The target is a phage head-tail adaptor from the Terrabacteria group.

Target sequence: MALNKFSPEQFNRQAQFGTALPTINPNTGASGTQFKPQFVLWCMPYTRTNTQNVSLLGTDFEDTIQIVIRHNPLIDKGLLVQYQDQLYQIVNLSLDDSNQIVTYDILTLQINERVGKKHG

Starting binder sequence: SRERAELYAELLQEFEQRPVNMTDPEDLREALRLMVALERAVEAGDERAAERAARRIERFMREFARRQAQ

In silico complex, binder last:
Amino acid sequence: MALNKFSPEQFNRQAQFGTALPTINPNTGASGTQFKPQFVLWCMPYTRTNTQNVSLLGTDFEDTIQIVIRHNPLIDKGLLVQYQDQLYQIVNLSLDDSNQIVTYDILTLQINERVGKKHG
Amino acid sequence: SRERAELYAELLQEFEQRPVNMTDPEDLREALRLMVALERAVEAGDERAAERAARRIERFMREFARRQAQ
């Protein structure tokens, strides 16, 4: 029996992947940025253990979350991710290849506070 | 065979990417159901079930695209 670390029904959330595009308000000439989604993947949340959470206290990763996607070669750390109405940047990308047929990427996400702010 | 299962796993990766404009809850629910069926067939090595699931996904995506073009 092949044991799949993640069941397919768990990938029932969505993550939008895309880039920050510069914008110019045609009425005022004000510059800004906005998130432009390019594709959407099914994903699941990845829950860290209490030990893992304690080891992150005081580090740059303390306030990050993790999600899992099926392995996708389009993903790189230059993409922004919109997930559950919040915009993130990818601060770590690791492969879980313990299943020989279906493999996974684990993304570590940090809130991006710059893109998508109001431009007035 | 293992090589065929790997090809179906690549199809699963392709179909997991859904259109950005697919927002209807009923479409999302159906797309998810079809993806689960494909992945389970691939993991079980059930080639006939995987082919059926892939064809259903293709039909679903064609009908979605047609509705969006109207």

All structures and binding effects described here are computed, and would need to be confirmed by experiment.

Round 1 makes the replacement V36→K in helix 2 of the binder, where valine rests against target P8 and E9. The change is predicted to destabilize the complex greatly, and no reliable binding mode emerges. A long, charged lysine probably fits poorly against the proline ring. The parent sequence, meaning the best design so far, stays unchanged.

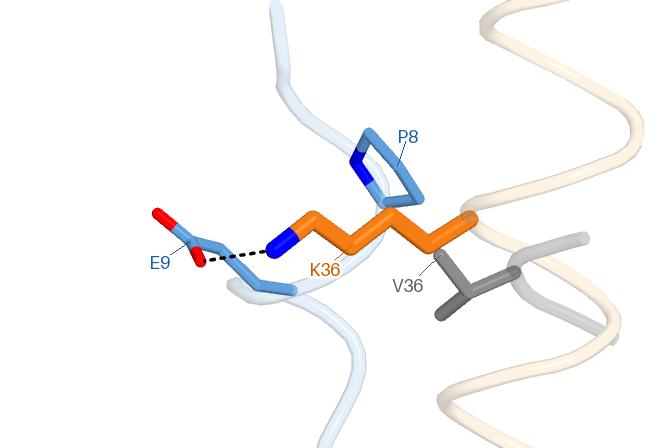
Binder V36→K beside target P8 and E9, with the old side chain gray, the new one orange and target residues blue. Here and below, any dashes link polar atoms that lie close in one sampled model; a bond that most other predictions lack is treated as absent in the text.

In round 2, L12→P replaces a helix 1 leucine that touches target R70 and V102. This is expected to hurt badly, and the binder cannot be placed with confidence. Proline lacks a backbone NH, so it likely disrupts the helix as well as removing the leucine's packing.

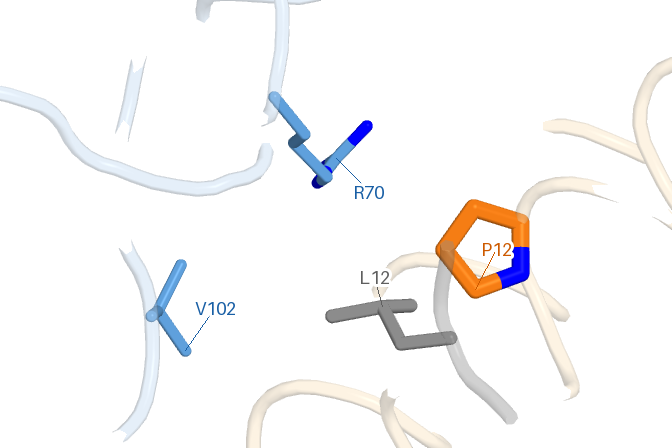
Binder L12→P with target R70 and V102.

Round 3 tests L32→D in helix 2, where leucine lies against target N12 and W42. The replacement is predicted to be harmful, leaving the binding geometry uncertain. Aspartate presumably pays a price for shedding water beside the tryptophan and offers little nonpolar surface in return.

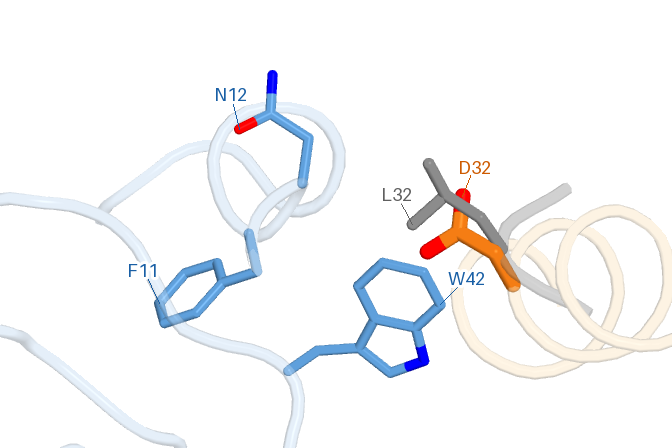
Binder L32→D near target F11, N12 and W42.

Round 4 introduces R18→P in the binder's loop. The arginine contacts target Q14, V40 and W42, with a hydrogen bond to Q14 and a backbone-to-backbone one to V40. Proline is expected to hurt, and yields no dependable model of the complex. Its ring restricts the backbone and prevents hydrogen bond donation, which may spoil pairing with the target strand.

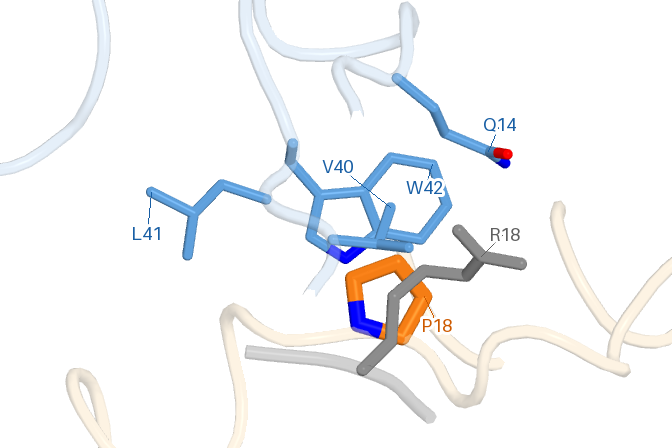
Binder R18→P with target Q14, V40, L41 and W42.

In round 5, L28→Y alters a helix 2 leucine that leans on target W42. Tyrosine is predicted to destabilize the complex, and its contacts cannot be assigned reliably. Its rigid ring may be too large for the space beside the tryptophan.

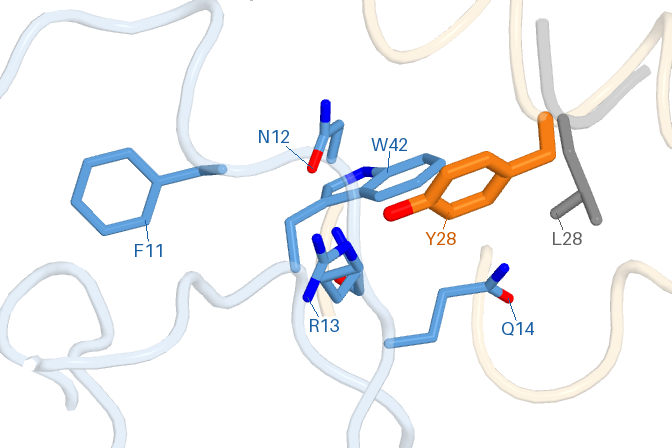
Binder L28→Y overlaid on the parent's pose, near target N12, Q14 and W42.

Round 6 makes E43→L farther along helix 2, where glutamate touches target V102. The predicted effect is neutral, so the parent sequence is retained. Leucine touches the same valine, suggesting that the charge here matters little.

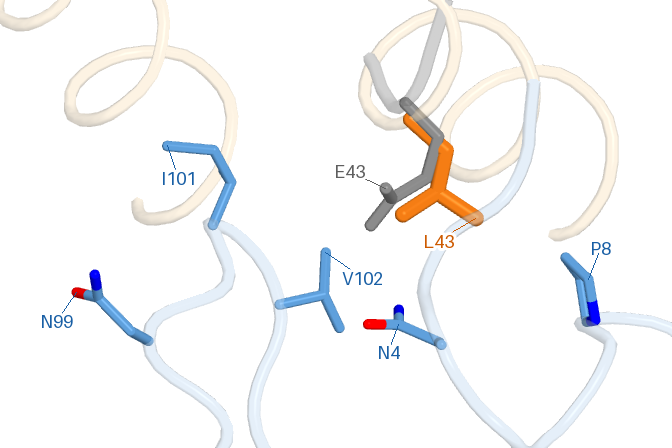
Binder E43→L near target P8, I101 and V102.

Round 7 tries Q17→H at a loop glutamine lying against target F39 and L41. The replacement is predicted to be harmless but no improvement, and is not kept. Histidine contacts target F39 and L74 and hydrogen bonds to N72, while binder R2 gains contacts with target N99 and I101. Binder R18, however, loses its backbone bond to target V40, which may offset these gains.

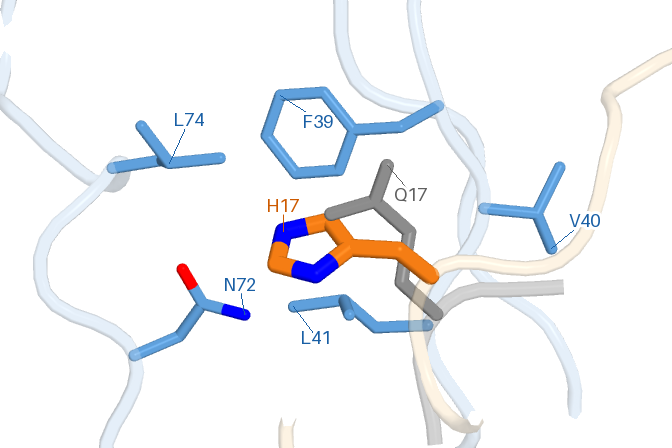
Binder Q17→H with target F39, L41, N72 and L74.

In round 8, E39→R reverses a charge in helix 2. The glutamate touches target P8, forms a salt bridge with R70 and hydrogen bonds to Y104. A large destabilization is predicted, with no credible docked arrangement. The likely cause is that attraction to target R70 becomes repulsion.

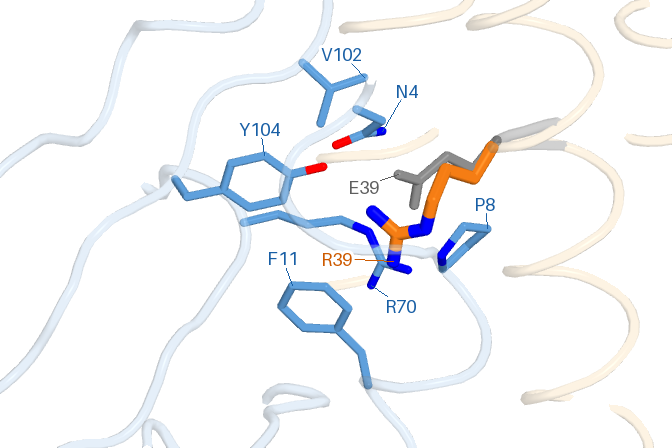
Binder E39→R overlaid on the parent's pose, near target P8, R70 and Y104.

Round 9 makes E16→R in helix 1. This glutamate also pairs with target R70, while touching L41 and hydrogen bonding to the W42 backbone. Arginine is expected to hurt severely, and the binder's position becomes uncertain. Target R70 appears to favor acidic partners from both helices.

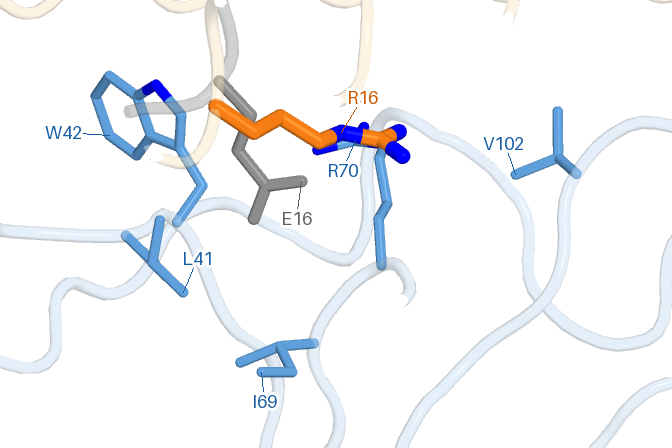
Binder E16→R overlaid on the parent's pose, near target L41, W42 and R70.

Round 10 applies L28→V to the binder leucine that rests on target W42. Predicted stability is about the same, and the parent sequence stands. Valine keeps the tryptophan contact, while binder Q13 reaches target P73 and binder R40 hydrogen bonds to target S7. The site seems to accept a smaller aliphatic group more readily than a larger aromatic one.

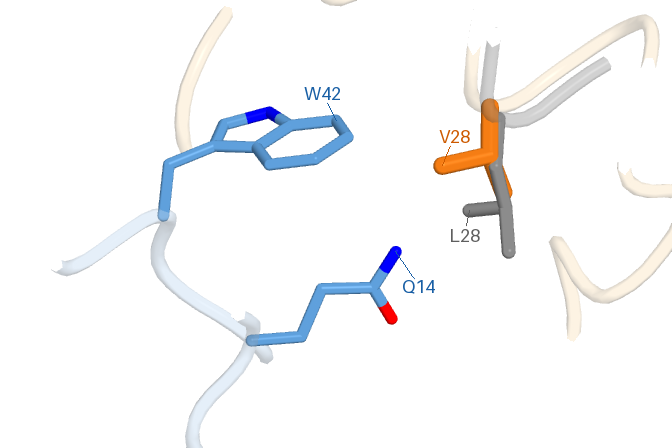
Binder L28→V with target Q14 and W42.

In round 11, A31→E replaces a helix 2 alanine that only grazes target W42. This is predicted to be very harmful, and no trustworthy complex is obtained. Even a marginal contact can mark a tight space, and glutamate probably forces both bulk and charge into this one.

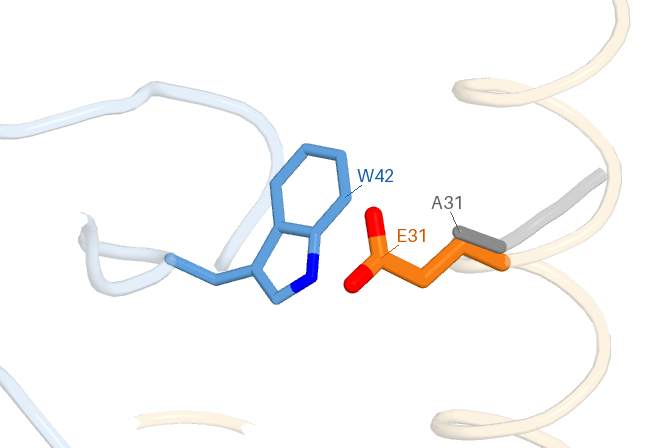
Binder A31→E overlaid on the parent's pose, beside target W42.

Round 12 tests M35→E one helical turn along, where methionine lightly brushes target W42 and R70. The replacement is predicted to destabilize the complex strongly, leaving the binding mode unresolved. Despite the nearby arginine, the position seems to need a nonpolar group, perhaps because binder E16 and E39 already supply negative charge.

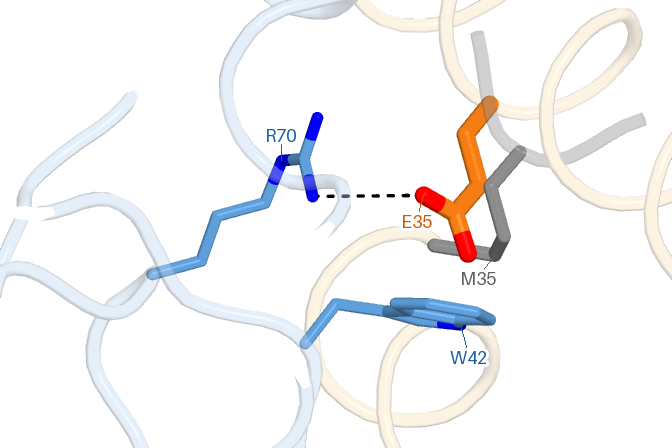
Binder M35→E with target W42 and R70.

Round 13 makes R29→K at a helix 2 position with no persistent target contact. It is expected neither to help nor to hurt, and is set aside. Lysine also makes no lasting contact, consistent with a conservative exchange outside the interface.

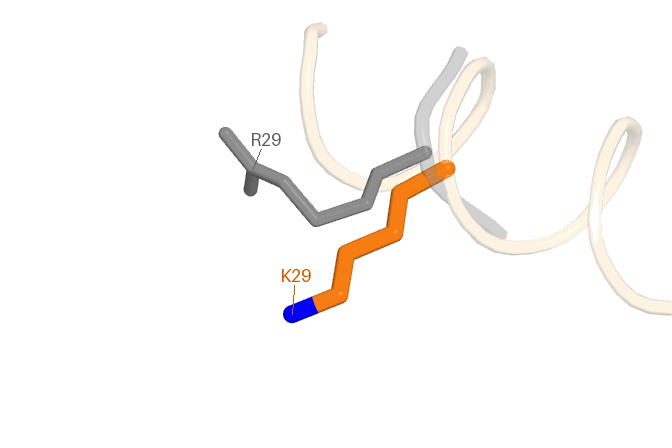
Binder R29→K, with no target residue near enough to draw.

In round 14, Q17→D changes the loop glutamine that contacts target F39 and L41. Aspartate is predicted to be harmful, and the model settles on no clear placement. A short, charged side chain probably suits this largely hydrophobic patch poorly.

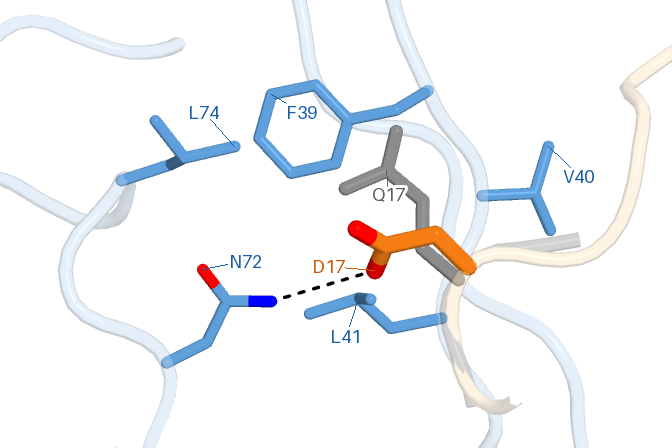
Binder Q17→D near target F39, L41, N72 and L74.

Round 15 tries Q17→F, again replacing the glutamine against target F39 and L41. Little change in stability is predicted, so the parent sequence remains. Phenylalanine keeps those contacts and adds target N72 and L74. Binder M35 settles onto target W42, but binder V20 loses touch with target V40. Extra packing at position 17 apparently brings no net benefit.

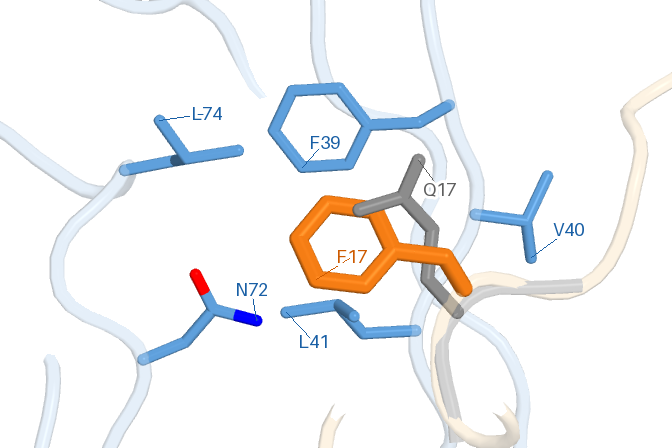
Binder Q17→F among target F39, L41, N72 and L74.

In round 16, V20→I enlarges a loop valine that touches target P37, F39 and V40. The replacement is predicted to be harmless, without an advantage that would carry it forward. Isoleucine trades target F39 for Q38, and binder R40 gains a hydrogen bond to target S7. Either branched side chain seems adequate.

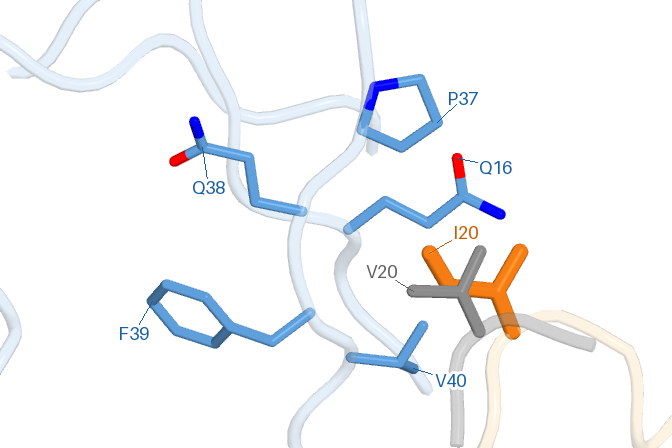
Binder V20→I with target P37, Q38, F39 and V40.

Round 17 makes Q13→I in helix 1, where glutamine hydrogen bonds to the backbone of target H71. Isoleucine is predicted to stabilize the complex and enters the parent sequence. It nestles against target R70 and N72, while binder R2 hydrogen bonds to target N99 and touches I101. Nonpolar packing may be worth more here than a hydrogen bond that competes with water.

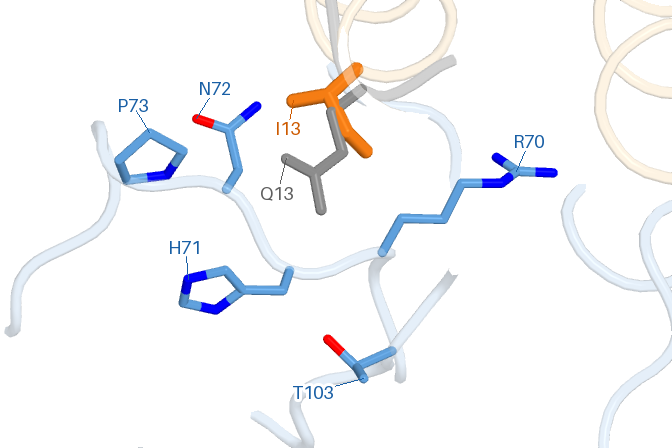
Binder Q13→I near target R70, H71, N72 and P73.

Round 18 adds E16→D to this new parent. The glutamate touches target L41, W42 and R70, bonding to the W42 backbone and forming a salt bridge with R70. Shortening it is expected to help, and the replacement is kept. Aspartate retains only the salt bridge in this model, so the contacts do not explain the gain. Possibly it supplies the needed charge with less flexibility to lose on binding.

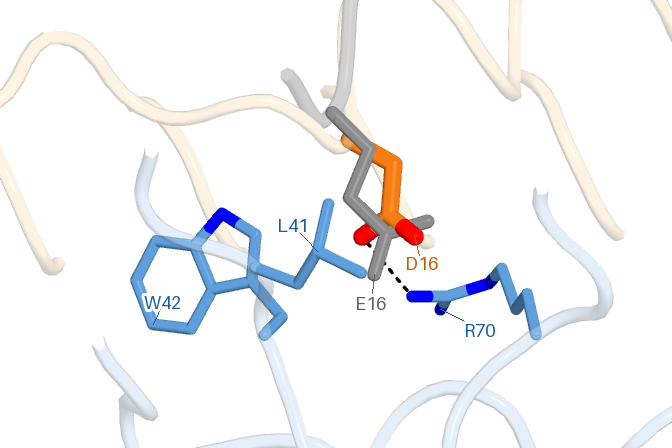
Binder E16→D with target L41, W42 and R70.

In round 19, Q17→A trims the loop glutamine, which in the current parent touches target L41 and L74. Alanine is predicted to be helpful and is adopted. It only skims target F39, V40, L41, N72 and L74, while the backbone of binder I13 gains a hydrogen bond to target N72. A small, uncharged residue may let the neighboring helix seat better. Histidine, aspartate and phenylalanine were tested in an earlier parent, so comparison with them is indirect.

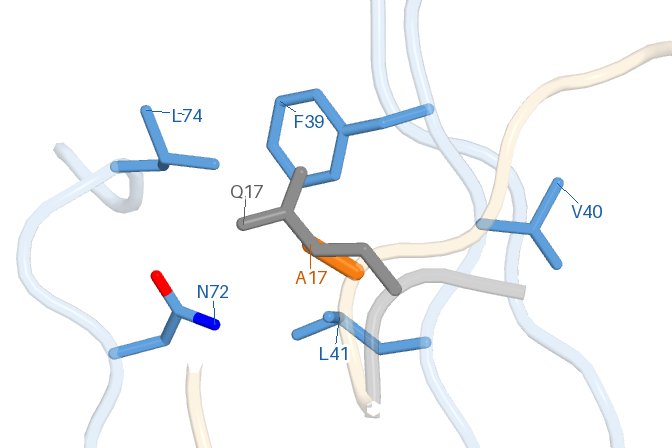
Binder Q17→A near target F39, V40, L41, N72 and L74.

The best design overall carries Q13→I/E16→D/Q17→A. It is predicted to form a far more stable complex than the starting binder, and its interface is modelled with confidence.

Final binder sequence: SRERAELYAELLIEFDARPVNMTDPEDLREALRLMVALERAVEAGDERAAERAARRIERFMREFARRQAQ

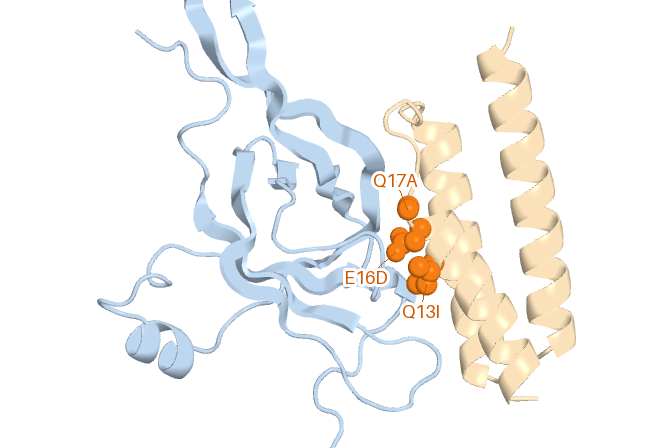
The whole final complex, with the target pale blue, the binder pale orange and the side chains of Q13→I/E16→D/Q17→A as orange spheres.

Against this target, the predictions favor a binder that offers acidic side chains to R70 and nonpolar ones to W42. Binder D16 and E39 supply the charge, with aspartate preferred over glutamate at 16. Binder L28, A31, L32 and M35 surround the tryptophan, with valine also acceptable at 28. Hydrophobic binder residues extend the interface: L12 meets target V102, I13 meets target R70 and N72, and V36 meets target P8. In the binder's loop, the favored pattern is alanine at 17, arginine at 18 with its backbone paired to target V40, and valine or isoleucine at 20. Binder positions 29 and 43 tolerate the replacements tried.

The predictions disfavor arginine at binder positions 16 and 39, acidic residues at 17, 31, 32 and 35, lysine at 36, a bulky tyrosine at 28, and proline at 12 or 18.